# Fitting a minibinder to a Sphingobacterium DUF5004 protein

How do you cover a surface that is oily in one place and charged right next door? That is the problem posed by this site on a DUF5004 domain-containing protein from Sphingobacterium. Aromatic and aliphatic side chains share it with lysine, arginine, glutamate and exposed backbone, and any polar group that a binder takes away from water needs a new partner.

Here is the target: MLKKLLVIGFCISLMSCNDDSVVNPLDVKQTVASELKNTVWTPTYAASNESGTHVREDVSKAYFSKVKFVDDVVELTARSGGVVRYGYDITNADNATSIPDPLQITVKTNYANLIFTVPRNYSDMEMYLKIKEDAPLFYEARYQK

And here is our starting minibinder, 78 residues long: MDKILSFIEKLIKILERLIEENPEFREDLEKLRKEAIKIKEKYENGEDVLDDLFKVLFKLFSILPGVVEGGAEEVFSQ

Here is the predicted structure of the unmutated complex.
Amino acid sequence: MLKKLLVIGFCISLMSCNDDSVVNPLDVKQTVASELKNTVWTPTYAASNESGTHVREDVSKAYFSKVKFVDDVVELTARSGGVVRYGYDITNADNATSIPDPLQITVKTNYANLIFTVPRNYSDMEMYLKIKEDAPLFYEARYQK
Amino acid sequence: MDKILSFIEKLIKILERLIEENPEFREDLEKLRKEAIKIKEKYENGEDVLDDLFKVLFKLFSILPGVVEGGAEEVFSQ
Repeated sequence: MLKKLLVIGFCISLMSCNDDSVVNPLDVKQTVASELKNTVWTPTYAASNESGTHVREDVSKAYFSKVKFVDDVVELTARSGGVVRYGYDITNADNATSIPDPLQITVKTNYANLIFTVPRNYSDMEMYLKIKEDAPLFYEARYQK
Repeated sequence: MDKILSFIEKLIKILERLIEENPEFREDLEKLRKEAIKIKEKYENGEDVLDDLFKVLFKLFSILPGVVEGGAEEVFSQ
């Protein structure tokens, strides 16, 4: 008698049509944005990757000298000190039921797409550049807090 | 009427000016000017240069973003 009730109750909880345990991508994106907020990243590695040729670059010439997340935008500091701002999207969270590891963050500028890969513990950040979605990578960099 | 060639030629002129105005970035900007001249030659030979142009524009943007935003808007608004 008691065993049947426990099994039925457990199954009903897991199969509820009004399941409050359903995680939606907006909640994931809001959580990640909160964790990224006010983080500041500086380059530790840079390389060009044009035409399949990988060339280590001087870190002082990295795109960009600073990357800062501010709510729903990212601030990119150019080598001259100019700051530009773009919206960002957590592109591998679009259909996620939990926070992805690593996170994939995309920034679309007027000339190239920036693709950031960030481990869930935010230990470092990798950046890859493409002119467009189907183009090969032409630059990569790494950053730390 | 050739909007791409006109854009490449404007980019070269802008880079020549920027080299004079920004001595601290002269070496990097000279490299970009040479890339733009090579892109002009490729275009005149019938090659597709759009990706090459956006790479040069992005590289310039990574140094002096205010200049590139204004220049690109001017060309595309024509």

The binder's third helix supplies most of the contacts. Each design makes one substitution in the best design so far, and that substitution is carried forward only if the design ranks higher. Both the structures and the binding outcomes are computational predictions, not experimental measurements.

## L57V

We begin on the binder's helix 3, where L57 rests against target Y111, and shorten it to valine. The design ranks about the same, so leucine stays. Valine still reaches the ring, which may be enough here, although binder V68 loses a backbone hydrogen bond to that tyrosine.

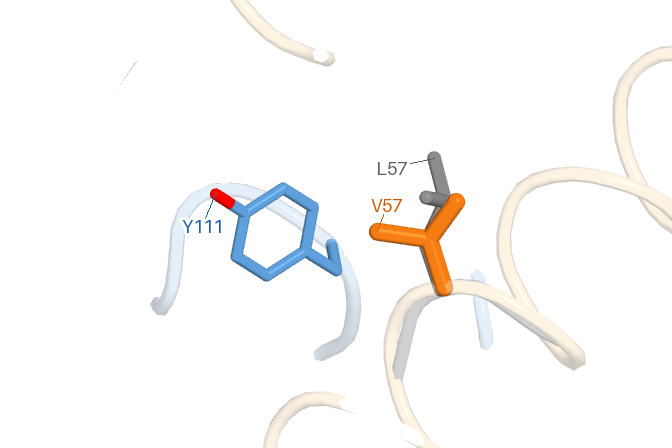
L57V beside target Y111, with the old side chain in gray, the new one in orange and the target's residues in blue. The close-ups each come from a single predicted structure, whose polar contacts are dashed; the description keeps to bonds found in a majority of the models.

## D51Q

On the same helix, D51 lies against target I131 and forms a salt bridge with K132. Suppose we make it a neutral glutamine. Predicted affinity is essentially unchanged. Glutamine only grazes target I131, K132 and A135, so the salt bridge appears to be dispensable.

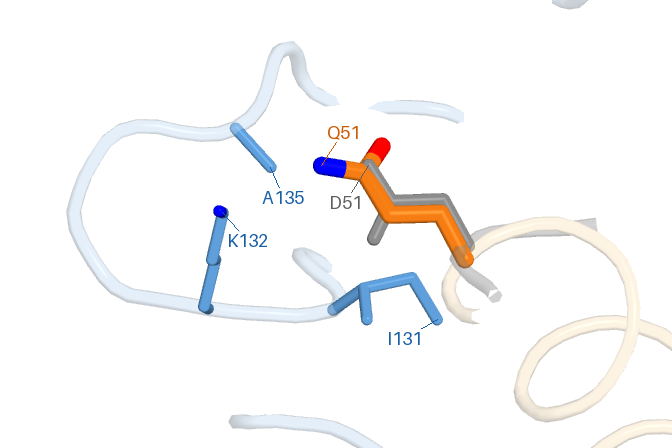
D51Q with target I131, K132 and A135.

## P65I

In the loop after helix 3, binder P65 sits against target A78, G82 and V84. With isoleucine there, the design ranks lower. Isoleucine keeps those partners and adds target F64 and V83, but binder S62 and I63 lose their backbone-to-backbone hydrogen bonds with target R79 and S80. Proline's ring may hold this stretch in a shape that matters more than extra contact.

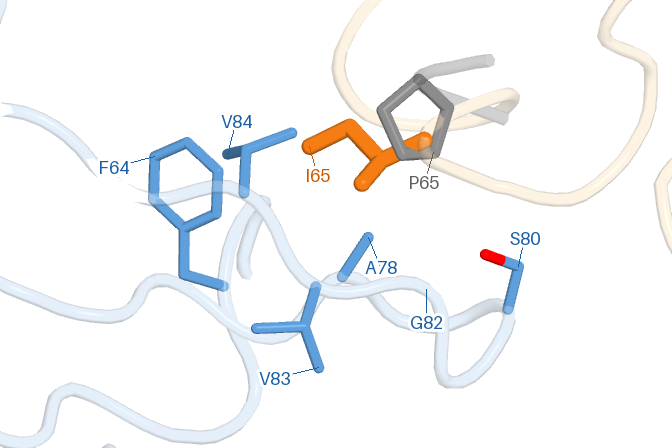
P65I among target F64, A78, G82, V83 and V84.

## P65V

What about valine, a smaller branched residue, in place of that proline against target A78, G82 and V84? Predicted affinity is far lower. The model cannot place the binder reliably, so we have no contacts to interpret, though the result fits a need for proline's constrained backbone.

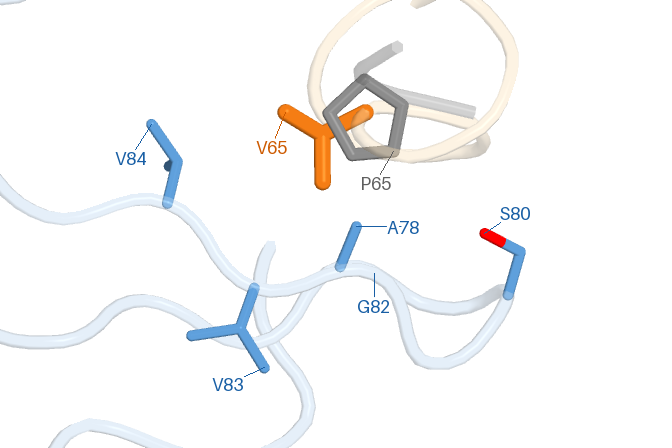
P65V with target A78, G82 and V84.

## F54A

Back on helix 3, F54 leans on target Y111 and I131, and we cut it down to alanine. This design ranks higher, and F54A is carried forward. Alanine only brushes those residues, and binder V68 lets go of target Y111, but binder I63 and L64 now settle against target R79 and S80, respectively. Perhaps removing the bulky ring lets the helix seat more comfortably.

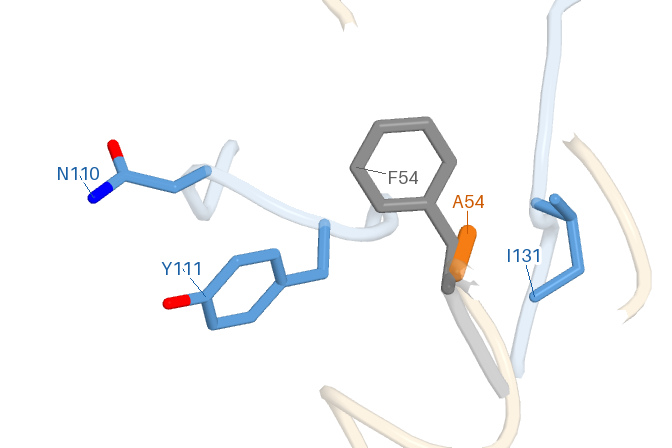
F54A near target Y111 and I131.

## F58L

One turn along, binder F58 touches target Y63, F64, A112, L114 and L129. Changing it to leucine leaves the ranking about where it was, and we keep phenylalanine. Leucine meets target A112, L129 and F138, while binder K59 slips off target Y63. This hydrophobic patch apparently does not require an aromatic partner.

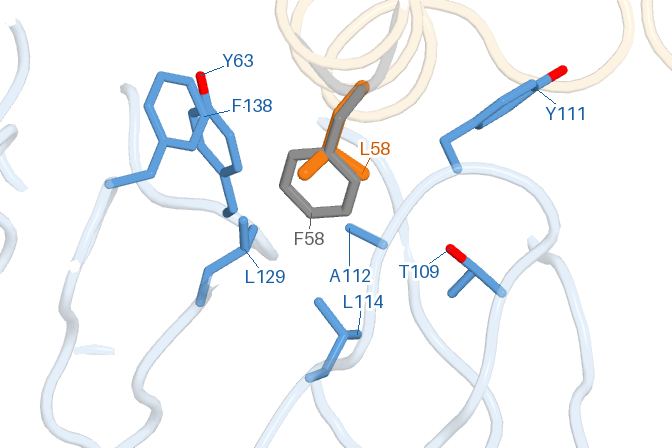
F58L with target Y63, A112, L114, L129 and F138.

## P65I, revisited

With alanine now at binder position 54, isoleucine again replaces the proline that contacts target A78, G82 and V84. The design ranks far lower than the best design so far. No trustworthy bound arrangement emerges, and we can infer only that F54A has not relieved the loop's preference for proline.

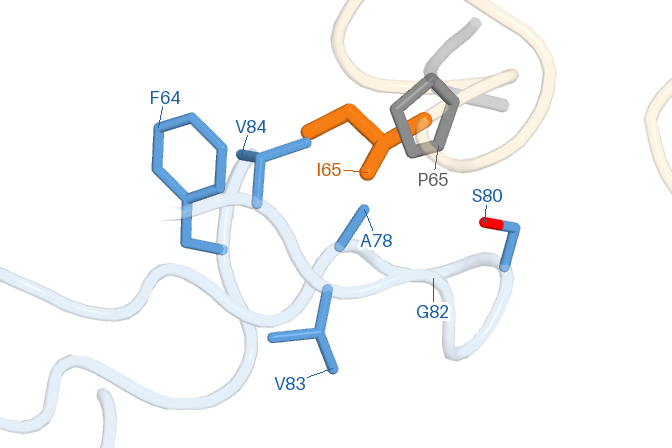
P65I with target F64, A78, G82 and V84.

## F61M

Binder F61, on helix 3, nestles among target F64, V84, Y86 and Y111. We exchange it for methionine. Predicted affinity is far higher, making F54A/F61M the best design so far. Methionine keeps target V84, Y86 and Y111 and trades F64 for T109, while binder I63 loses its packing against target R79. A flexible, unbranched side chain probably follows this hydrophobic surface more easily than a rigid ring does.

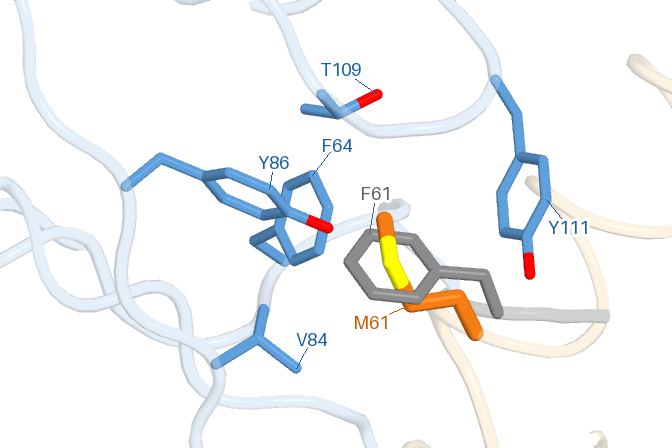
F61M among target F64, V84, Y86, T109 and Y111.

## K59N

K59, also on helix 3, pairs its charge with target E50 and lies along Y63. Put asparagine there, and the design ranks lower. Asparagine still contacts Y63 and even hydrogen-bonds to it, but the salt bridge is gone, and binder M61 loses target Y111. The new hydrogen bond seems a poor exchange for those losses.

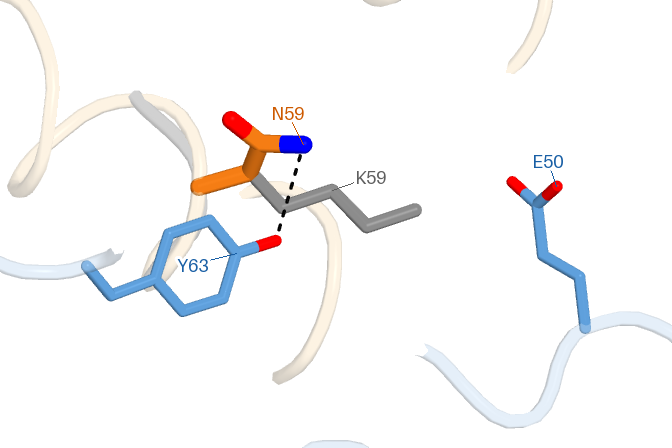
K59N beside target E50 and Y63.

## F25L

Now we move to a binder loop, where F25 covers target R79 and S80, and try leucine. The result is lower predicted affinity. Leucine scarcely reaches R79, and binder F58 loses contact with target Y111. A flat aromatic face is a good partner for arginine, which may be what leucine lacks.

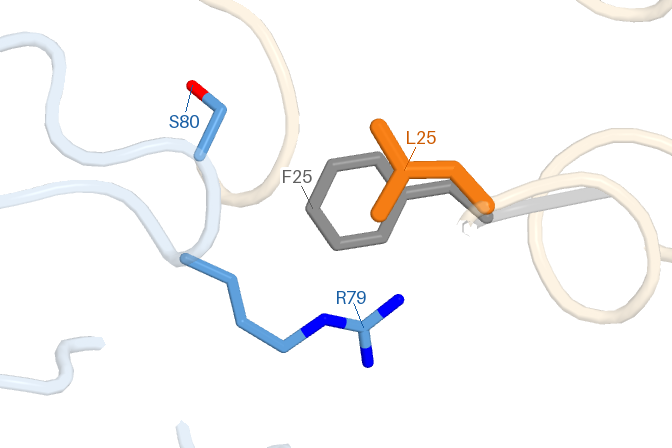
F25L with target R79 and S80.

## S62E

Near the end of helix 3, S62 touches target Y63, and its backbone hydrogen-bonds to that of target R79. We substitute glutamate, and the design ranks far lower. Yet glutamate keeps both interactions, adds packing against target F64 and R79, and forms a salt bridge with R79. Look at the rest of the binder: D28 loses its salt bridge to target K61, A54 loses target Y111, and M61 loses target V84. Making room for the longer side chain probably shifts the whole interface.

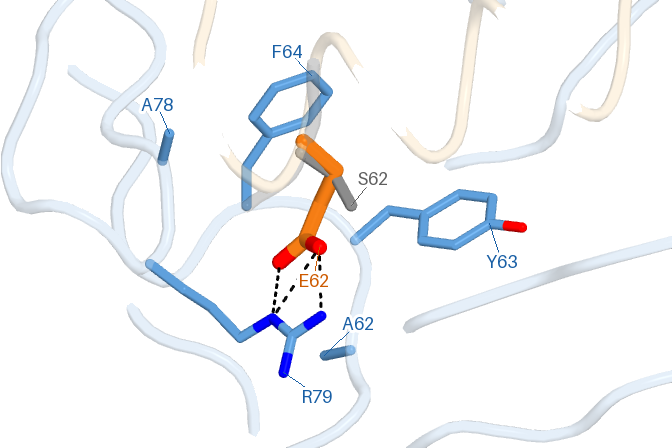
S62E among target Y63, F64 and R79.

## A54E

In the best design so far, binder A54 sits against target Y111 and I131. With glutamate in its place, predicted affinity is lower. Glutamate makes only glancing contact with either; binder V68 regains target Y111, while binder L64 leaves target S80. That partly reverses the changes we saw with F54A and suggests that this position suits a small side chain.

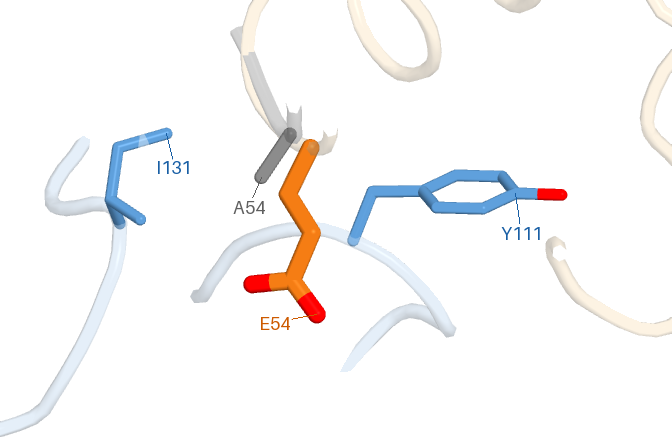
A54E near target Y111 and I131.

## F25Y

We return to binder F25, over target R79 and S80, and add a hydroxyl to make tyrosine. The ranking hardly moves, so phenylalanine remains. Tyrosine preserves both contacts and hydrogen-bonds to the backbone of R79. Taken with the leucine result, this suggests that the ring does the work and the extra bond adds little.

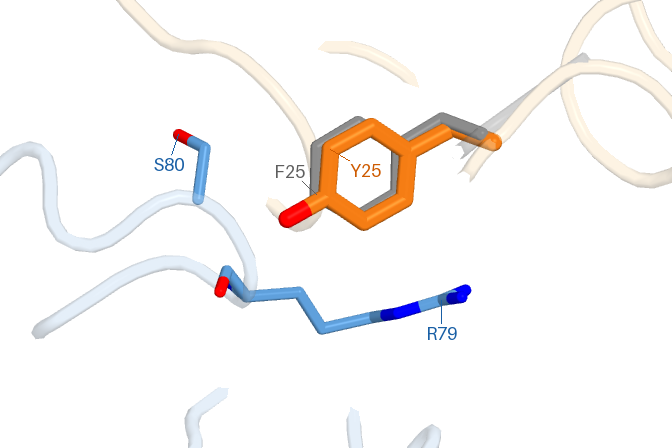
F25Y with target R79 and S80.

## S62I

Next, hydrophobic isoleucine replaces binder S62, which contacts target Y63 and the backbone of R79. Predicted affinity comes out far lower. Isoleucine lies against target Y63 and F64, but the backbone hydrogen bond disappears, and binder D28, A54 and M61 lose the same contacts as with glutamate. When two such different side chains cause similar damage, size is the likely cause.

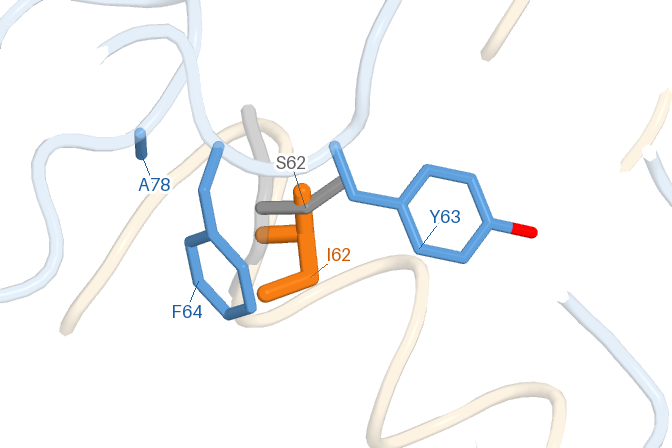
S62I beside target Y63, F64 and A78.

## A72E

Over on helix 4, binder A72 just skims target Y111. Changing it to glutamate gives a design that ranks about level, and alanine is retained. Glutamate does hydrogen-bond to Y111, but it may simply be trading a bond to water for one of similar value.

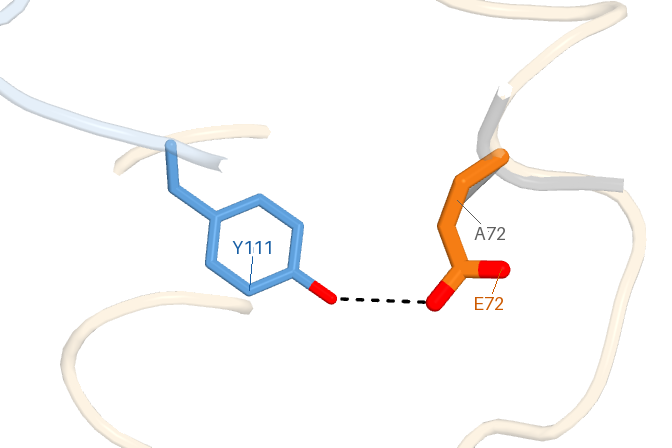
A72E beside target Y111.

## P65E

Here a charged residue, glutamate, takes the place of binder P65 against target A78, G82 and V84. This design ranks far lower. Glutamate holds on to G82 and V84 but loses A78; binder L64 comes off target S80, while M61 gains target F64. The likely cost is again the missing proline ring, perhaps compounded by a charge on a nonpolar surface.

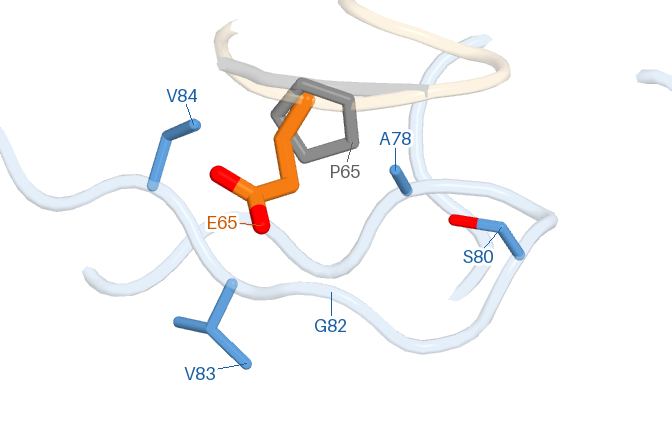
P65E with target A78, S80, G82 and V84.

## L57Y

What if binder L57, which rests on target Y111, becomes a tyrosine itself? Predicted affinity is lower. The new ring still contacts Y111, but nearby binder M61 exchanges target Y86 for F64. Since valine was tolerated here, the extra bulk may be disturbing the methionine's fit.

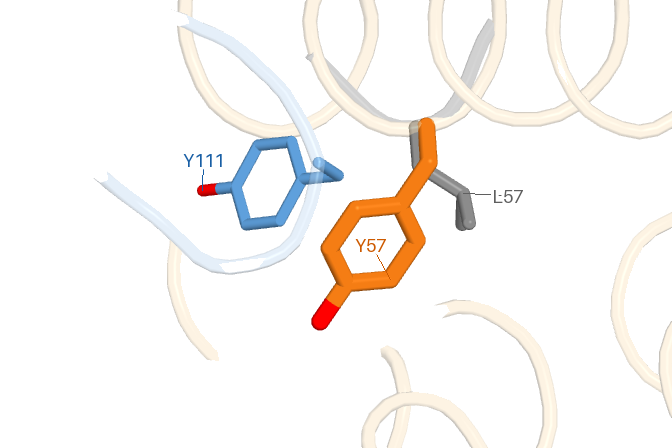
L57Y beside target Y111.

## D28Y

From helix 2, binder D28 forms salt bridges with target K61 and R79. We replace it with tyrosine, and the design ranks far lower. Both bridges vanish, and the ring only grazes target Y63, although binder I63 regains packing against target R79. Those positive side chains on the target appear to need a negative partner.

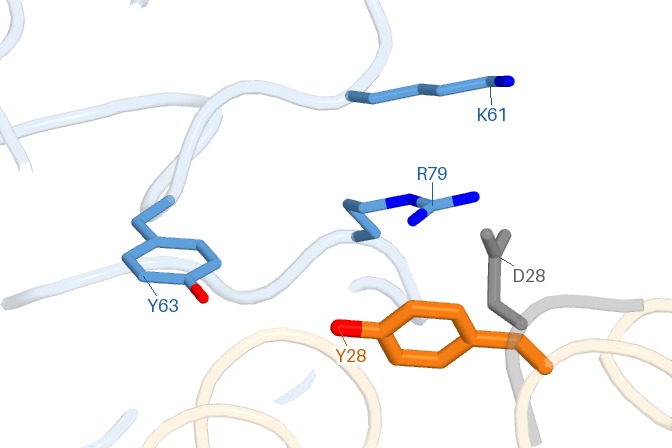
D28Y with target K61, Y63 and R79.

## D51K

Now we reverse the charge of binder D51, which touches target I131 and pairs with K132. With lysine there, the design ranks lower. The I131 contact survives without the salt bridge. Target E50 switches from binder K59 to binder K31, and binder I63 gains packing on target R79, while binder F58 and M61 lose target Y111 and V84, respectively. Neutral glutamine was tolerated, so repulsion from target K132 is a more plausible cause than the lost bridge alone.

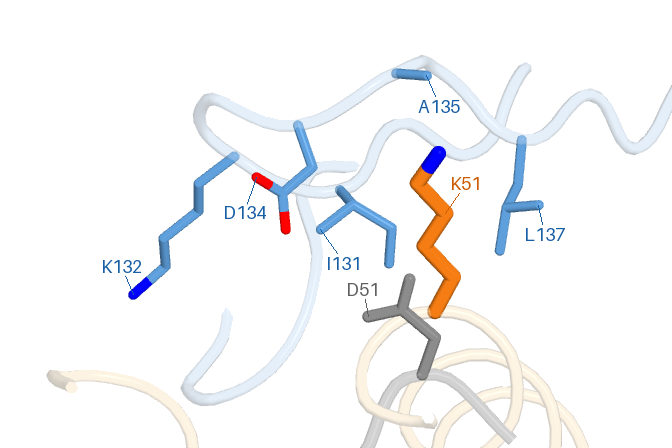
D51K near target I131, K132 and D134.

## The design with F54A/F61M

The best design overall carries F54A/F61M. It ranks far higher than the starting design, and its interface is modeled with confidence.

Here is its sequence: MDKILSFIEKLIKILERLIEENPEFREDLEKLRKEAIKIKEKYENGEDVLDDLAKVLFKLMSILPGVVEGGAEEVFSQ

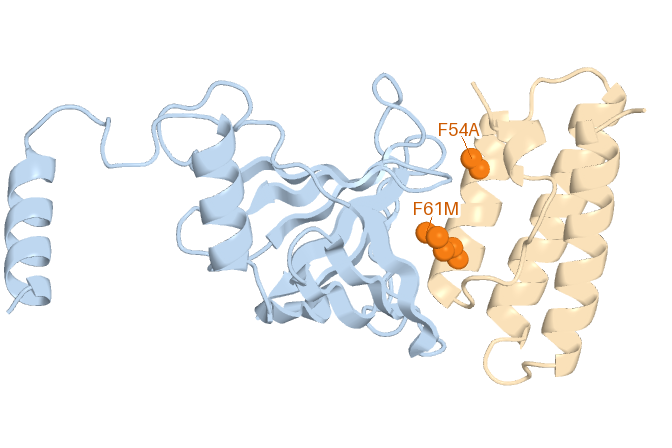
The whole complex, with the target in pale blue, the binder in pale orange and the F54A/F61M side chains as orange spheres.

## What this target wants from a binder

The predictions favor a hydrophobic face on helix 3 with carefully sized side chains. That means flexible methionine at binder position 61, against target V84, Y86, T109 and Y111, and small alanine at 54. Position 58 accepts phenylalanine or leucine, while 57 accepts leucine or valine and fares worse with tyrosine.

Where that helix ends, they favor a small serine at 62 and proline at 65, with the backbone of binder S62 and I63 bonded to target R79 and S80. Every replacement tried at 62 or 65 lowers predicted affinity, even those that add local contacts.

Around this core, the predictions favor an aromatic ring at binder position 25 over target R79, aspartate at 28 for target K61 and R79, and lysine at 59 for target E50. Position 51 can be acidic or neutral, but a positive charge is best avoided. So is any substitution that gains one contact while unseating its neighbors, because in these models the fit of the whole interface seems to count for more than an added hydrogen bond or salt bridge.